User: The target is small ribosomal subunit protein uS7, from Bacteria candidate phyla.

Target sequence: MKKSIYLAVTNESNIADLRIKLVNHVMRQGKKSIAQCIVNDAFSMIEKKHGKNAEEVFRRALDQVFPRLEVSSRRVGGANYQIPKEISPRRRVFLGMKWLLDAARSRKGKPMAARLADEIIAAANNEGAAVKKKEDIHKMAEANRAFAHFARF

Starting minibinder: DSLLESQRYFDAASERMTARPGVDAEALRAAFAEVNAAKQRLLHQIFFGGGSERSRRRLERARREYDEALQRLIEVMERNGFDARAPREVLNR

Folding the sequences together gives this model.
């Protein structure tokens, strides 16, 4: 089976599209101009703090956050869960953006633009809550390898 | 190995163990189903839970429920003469 979750490299047009998707994820109640300001301010903060191209830092952050493993679930009797069985490129981007935003929003004591900048920088360095969520999936997959022993029955 | 592949081993074991003569098939079936249900709730919290303190508490609760389901599966398997090494290793991770 082909690995559907690996995304290694983005080009500059891909990055522009991903930045637009980030704005859409930040947007609330249709207020796109406010979301655009938040993202622009966050990118300015990244450049100011680290002297780096913010889009390059963002690209590295996304590479670290996007899920790498195929994850699936199935319908459970009395409870219905709908999580991706096969991760399309669109769904992988959605989850990565969601995890990045959720992590940024959970930070305290700063305006949203600063929280977003901090989380992007952390993720680019393979740190932060968004990357930790991806790591939780990997840890669960690793632990569940023990069920291969059931093949002996 | 993916979570999908480990799930296939898990489901196949449930089928084989419950088909064995002399076992408490209902208890085994229920224990396997409980682990499946708890695992799906945990995966949901990992994938779709937010970053808030309340969401972290929900994730912790889902982890505890999964561990408890594994413990009960271990007990039922051992009562029926099966080696419970696999769920015990998962629990201890």
């Amino acid at each position: 089976m082909k690995k559907s979750i690996y995304l290694a490299v983005t080009n500059e047009s891909n990055i522009a599209d991903l930045r637009i998707k980030l704005v859409n994820h930040v947007m609330r109640q249709g207020k796109k101009s406010i979301a655009q300001c938040i993202v622009n301010d966050a990118f300015s903060m990244i450049e100011k703090k680290h002297g780096k191209n913010a889009e390059e830092v963002f690209r590295r952050a996304l590479d670290q956050v996007f899920p790498r493993l195929e994850v699936s679930s199935r319908r459970v009797g009395g409870a219905n869960y709908q999580i991706p069985k096969e991760i399309s490129p669109r769904r992988r981007v959605f989850l990565g953006m969601k995890w990045l935003l959720d992590a940024a929003r959970s930070r305290k004591g700063k305006p949203m633009a600063a929280r977003l900048a901090d989380e992007i920088i952390a993720a680019a360095n393979n740190e932060g809550a968004a990357v930790k969520k991806k790591e939780d999936i990997h840890k669960m997959a690793e632990a569940n390898r023990a069920f291969a022993h059931f093949a002996r029955f | 190995d993916s979570l999908l592949e480990s799930q296939r081993y898990f489901d196949a074991a449930s089928e084989r163990m419950t088909a064995r003569p002399g076992v408490d098939a209902e208890a085994l079936r229920a224990a396997f189903a409980e682990v499946n249900a708890a695992k799906q709730r945990l995966l949901h919290q990992i994938f779709f839970g937010g970053g808030s303190e309340r969401s972290r508490r929900r994730l912790e609760r889902a982890r505890r429920e999964y561990d408890e389901a594994l413990q009960r599966l271990i007990e039922v398997m051992e009562r029926n003469g099966f080696d419970a090494r696999a769920p015990r290793e998962v629990l201890n991770r």

Model: All structures and binding effects here are computed predictions that experiments would have to confirm.

User: What does F48Y do to the binder?

Model: F48Y is predicted to boost binding greatly, and this variant becomes the incumbent. In binder helix 2, F48 only grazes target Q82, while Y48 lightly touches target V71, Q82 and K133. Elsewhere, binder S2 and D11 gain hydrogen bonds to target R145 and Y81, respectively. The added hydroxyl may suit these partly polar surroundings, but such light contacts hardly explain the size of the gain.

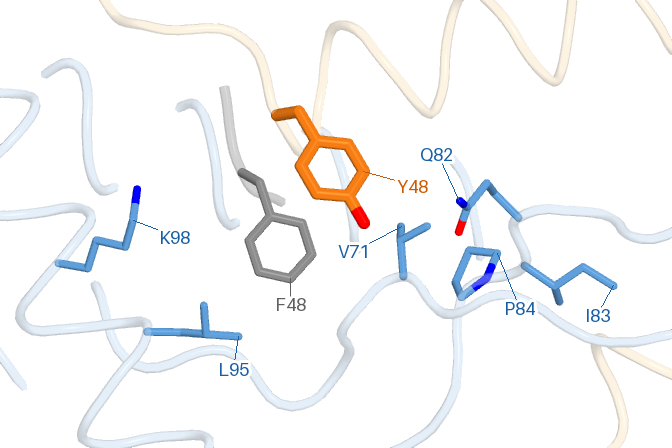
F48Y near target V71, Q82 and P84, with the old side chain gray, the new one orange and target residues blue. Throughout, dashed lines are the polar contacts of just the one model drawn; only those that persist from model to model count as bonds in the text.

User: What about Y9W in helix 1?

Model: This variant is predicted to bind far more weakly, so the incumbent stays. Binder Y9 rests against target A148 and A151, whereas with tryptophan no reliable binding arrangement emerges. The larger ring may not fit against these alanines, though there are no dependable new contacts to check that against.

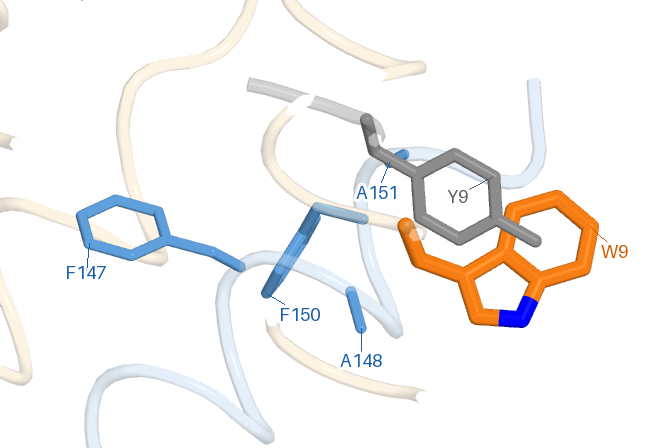
Y9W with target F147, A148, F150 and A151.

User: How does K39Q in helix 2 fare?

Model: K39Q is predicted to boost binding and joins F48Y in the incumbent. Both side chains lie against target M140, but the binder shifts position. Binder L3 reaches target M140, and binder S6 meets target A141 and hydrogen-bonds to N144. Binder D1, S2 and L3 lose their links to target R74, R145 and P84, respectively. Removing the charge may let the helices settle better around M140.

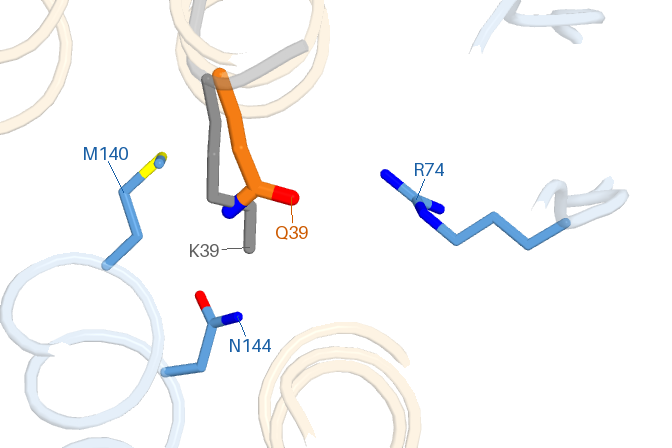
K39Q with target R74, M140 and N144, the old binder superimposed on the new pose.

User: And reversing a charge with R16E?

Model: Predicted binding is essentially unchanged, and the edit is not kept. In helix 1, binder R16 lies against target A151 and R152 and hydrogen-bonds to their backbone. E16 only brushes target F150 and R152. Removing a positive charge beside R152 may offset the lost bonds.

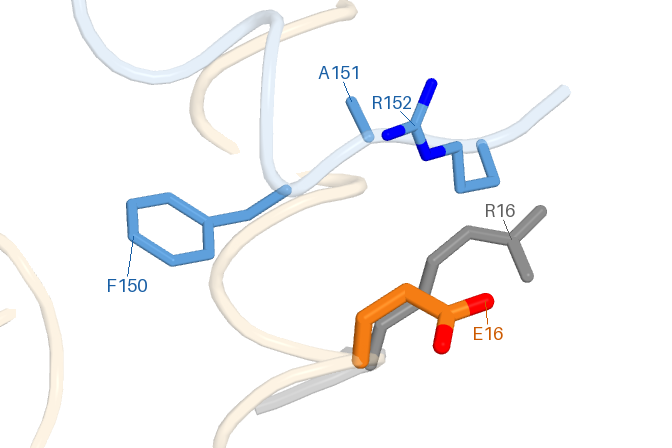
R16E with target F150, A151 and R152.

User: What happens with Y9T?

Model: This variant is predicted to bind about as tightly as the incumbent, which stays. Binder Y9 sits against target A148, while the smaller threonine just skims N144, R145 and A148. Among other rearrangements, the hydrogen bond to target N144 passes from binder Q7 to Q39. Position 9 apparently tolerates shrinking better than enlarging.

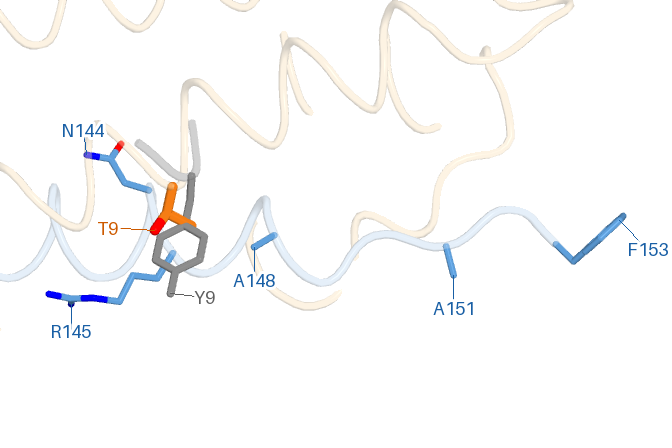
Y9T with target N144, R145, A148 and A151.

User: What about D1N, at the binder's tip?

Model: D1N leaves predicted binding about level and is set aside. Binder D1 has only glancing contact with target R68 and R145, and N1 hydrogen-bonds to R145 through its own backbone. A bond at a flexible chain end may be worth little.

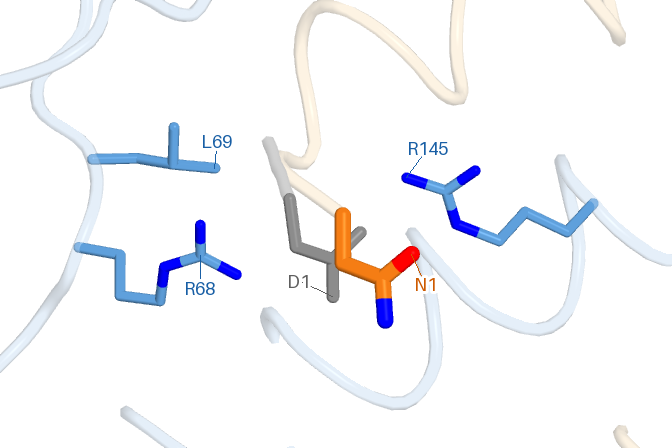
D1N with target R68, L69 and R145.

User: Suppose Y9T, R16E and Y66F come together?

Model: The combination is predicted to bind more tightly, and all three edits enter the incumbent. Binder T9 keeps the tyrosine's contact with target A148. Binder E16 gives up the arginine's backbone bonds but lies against target F150 and R152, forming a salt bridge with the latter. In helix 3, F66 meets target M140 as Y66 does, offering a wholly nonpolar ring to the methionine. Binder L3 and Q7 also gain contact with target P84.

Y9T and R16E are each neutral alone, and Y66F is not tried separately, so no single edit can take the credit.

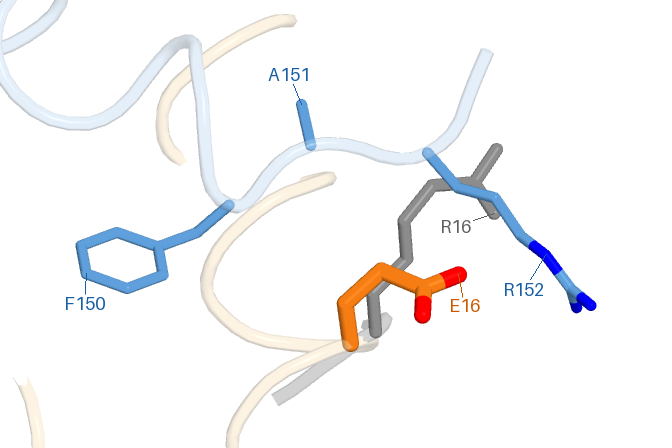
R16E in the combined variant, with target F150, A151 and R152.

User: What does L43R do in helix 2?

Model: It is predicted to diminish binding, so leucine stays. Binder L43 nestles against target Q82 and M140, while arginine retains only M140. Binder L3, L4 and Q7 all lose contact with target P84. A long, charged side chain probably fits this largely nonpolar spot poorly and disturbs the neighboring helix.

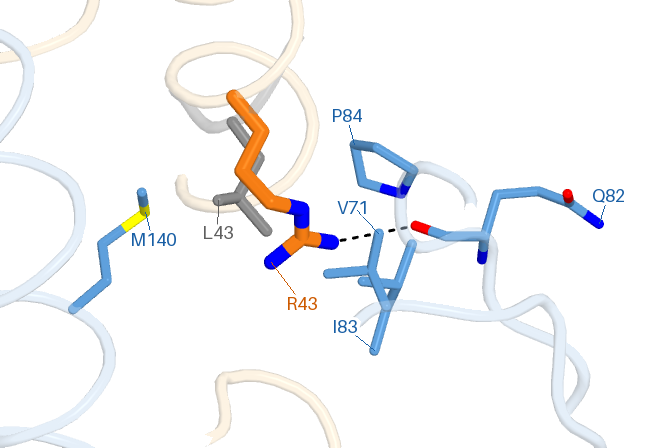
L43R with target V71, Q82, P84 and M140.

User: And A86E in helix 4?

Model: No real change in binding is predicted, and the incumbent stands. Alanine and glutamate both touch target A146, although binder L3 loses target M140. The position seems to have room for a longer side chain, but the charge finds no partner.

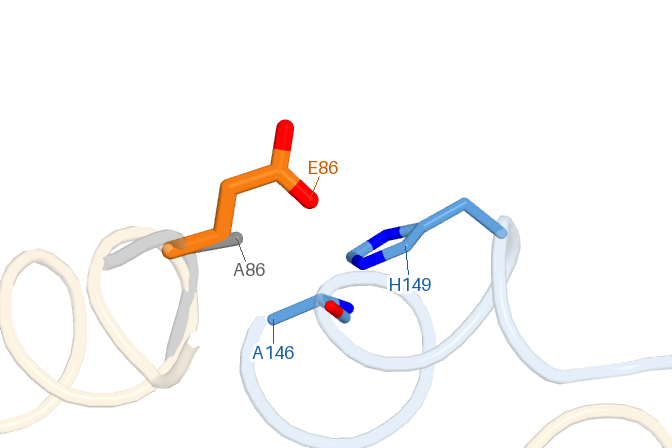
A86E with target A146 and H149.

User: How about Q40F, Y48H and D83N together?

Model: This variant is predicted to bind more weakly, and none of its edits is kept. Binder F40 lies against target Y81 and Q82 but cannot make glutamine's hydrogen bond to the Q82 backbone. In the incumbent, Y48 touches target V71 and Q82 and hydrogen-bonds to the V71 backbone, whereas H48 has no lasting contact. Loop residue 83 goes from grazing target H149 and F150 to resting on A151.

Binder T9, A12 and F32 also lose target A148, A151 and F147, respectively. The missing hydrogen bonds are plausible causes, but the edits cannot be separated.

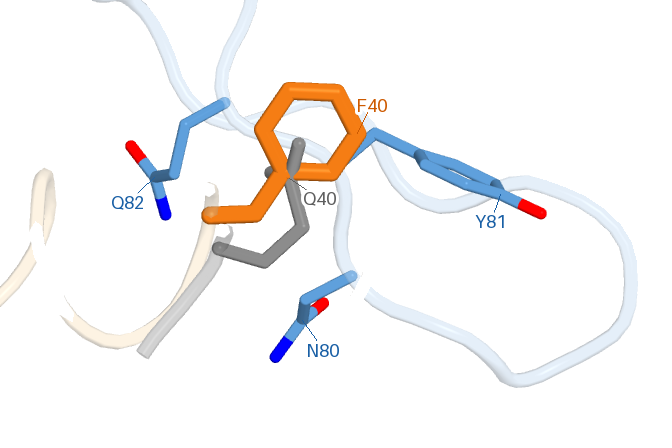
Q40F with target N80, Y81 and Q82.

User: What comes of A13M in helix 1?

Model: Weaker binding is predicted, so alanine remains. Binder A13 sits against target F147 and F150. Methionine keeps those contacts and adds A148, but binder A12 loses target A151, and binder L4 and Q7 lose target P84. The extra bulk may lever helix 1 away from the target.

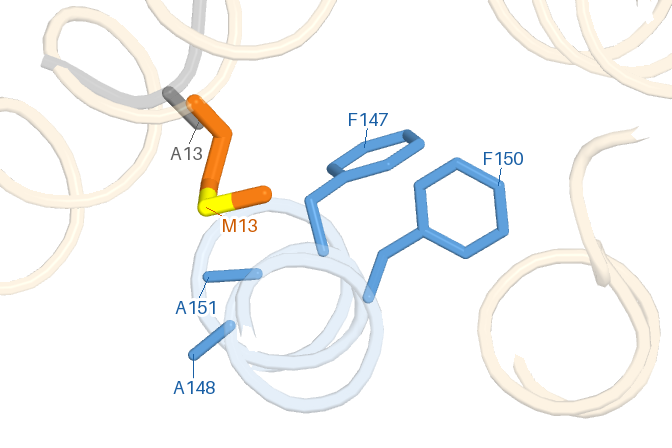
A13M with target F147, A148, F150 and A151.

User: What about F66M?

Model: The variant is predicted to bind much as the incumbent does and is not adopted. Binder F66 rests on target M140, which methionine scarcely reaches. The ring appears dispensable, perhaps because binder Q39, L42 and L43 also cover M140.

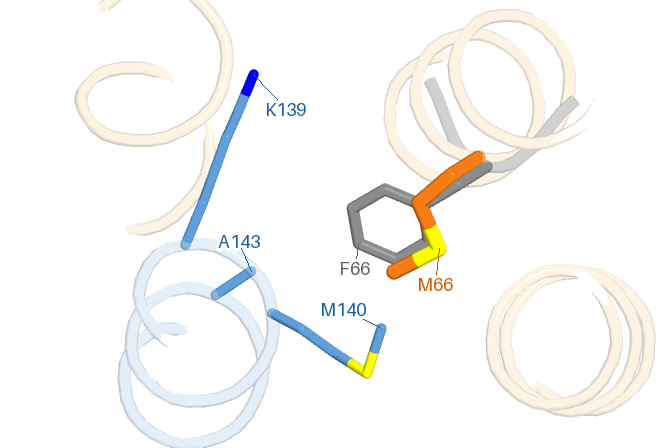
F66M with target K139, M140 and A143.

User: And Q40I, L59Q and D83W together?

Model: They are predicted to diminish binding sharply, and the incumbent holds. Binder I40 keeps target Y81 but loses the hydrogen bond to the Q82 backbone. In helix 3, L59 only skims target K133 and D136, while Q59 hydrogen-bonds to D136. Binder W83 replaces light contacts with a backbone hydrogen bond to target A151 and contact with F153.

Again, binder T9, A12 and F32 lose their target partners. Both variants that alter positions 40 and 83 share this pattern, so either position could be responsible.

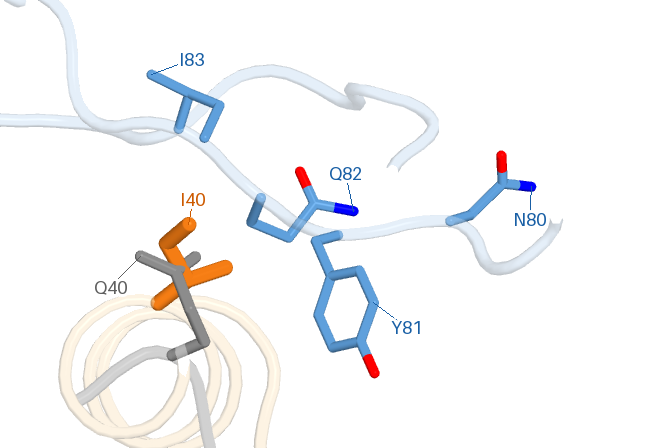
Q40I with target N80, Y81, Q82 and I83.

User: What does the loop edit F82D do?

Model: Predicted binding holds roughly steady, and the edit is left out. Aspartate touches target F150 as phenylalanine does, while binder Y48 loses target Q82. This loop contact apparently does not need an aromatic ring.

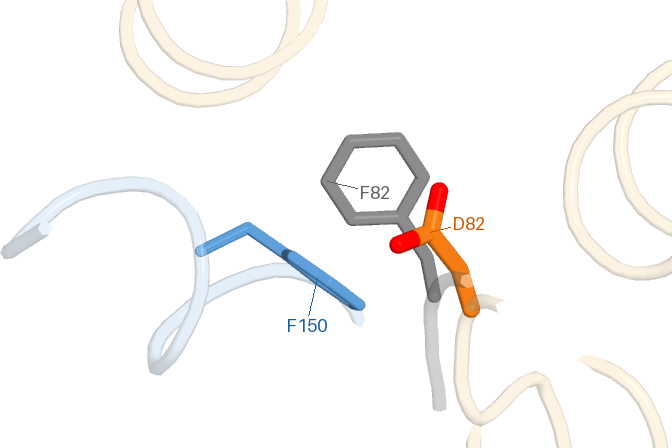
F82D with target F150.

User: And R56T in helix 3?

Model: R56T is predicted to make little difference to binding, so the incumbent stays. Binder R56 places a positive charge near target K108, whereas threonine only brushes target S106. Relieving that repulsion seems to gain little, possibly because water already screens it.

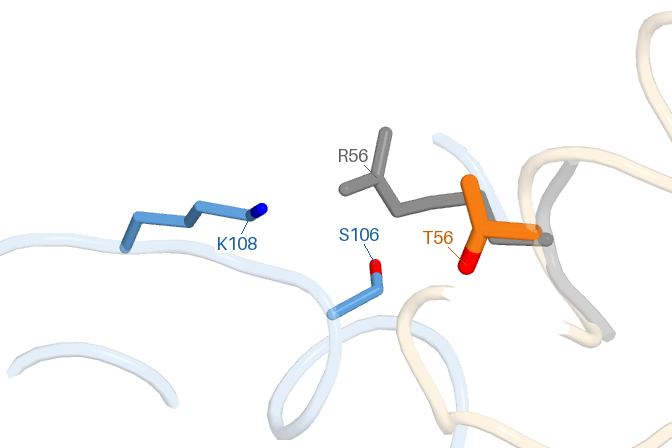
R56T with target S106 and K108.

User: Which design comes out best?

Model: The incumbent carrying Y9T, R16E, K39Q, F48Y and Y66F does. It is predicted to bind far more tightly than the start, with a confidently modelled interface.

Final sequence: DSLLESQRTFDAASEEMTARPGVDAEALRAAFAEVNAAQQRLLHQIFYGGGSERSRRRLERARREFDEALQRLIEVMERNGFDARAPREVLNR

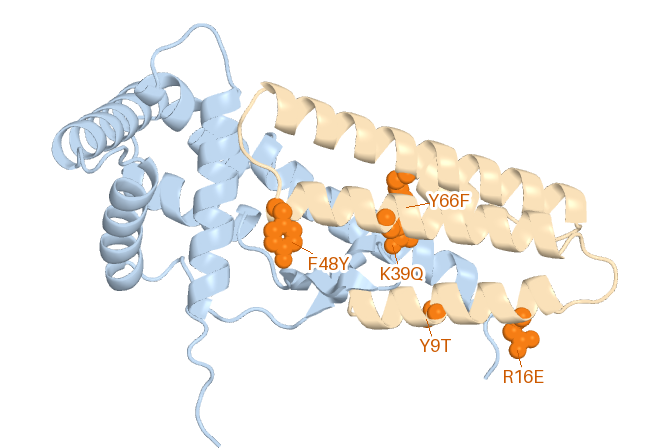
The final complex, with the target pale blue, the binder pale orange and the side chains that differ from the start as orange spheres.

User: What does this target want from a binder?

Model: The predictions favor nonpolar cover over the target's exposed hydrophobic side chains. Binder L42, L43 and F66 meet target M140, and binder F10, A13, M17 and M77 gather around target F147 and F150. Binder I46 and F47 lie against target W99 and I137. Most of these positions are unvaried, so their role is inferred from contacts.

Around that core, the predictions favor tyrosine at binder 48, bonding to the target V71 backbone, and neutral glutamine at 39, bonding to target N144. Glutamine at 40, which bonds to the target Q82 backbone, looks worth keeping, though that evidence comes from combined edits. Glutamate at 16 pairs with target R152 but is favored only alongside T9 and F66.

Binder positions 1, 56, 82 and 86 tolerate the edits tried. The predictions argue against tryptophan at 9, methionine in place of the small alanine at 13, and arginine in place of the nonpolar leucine at 43.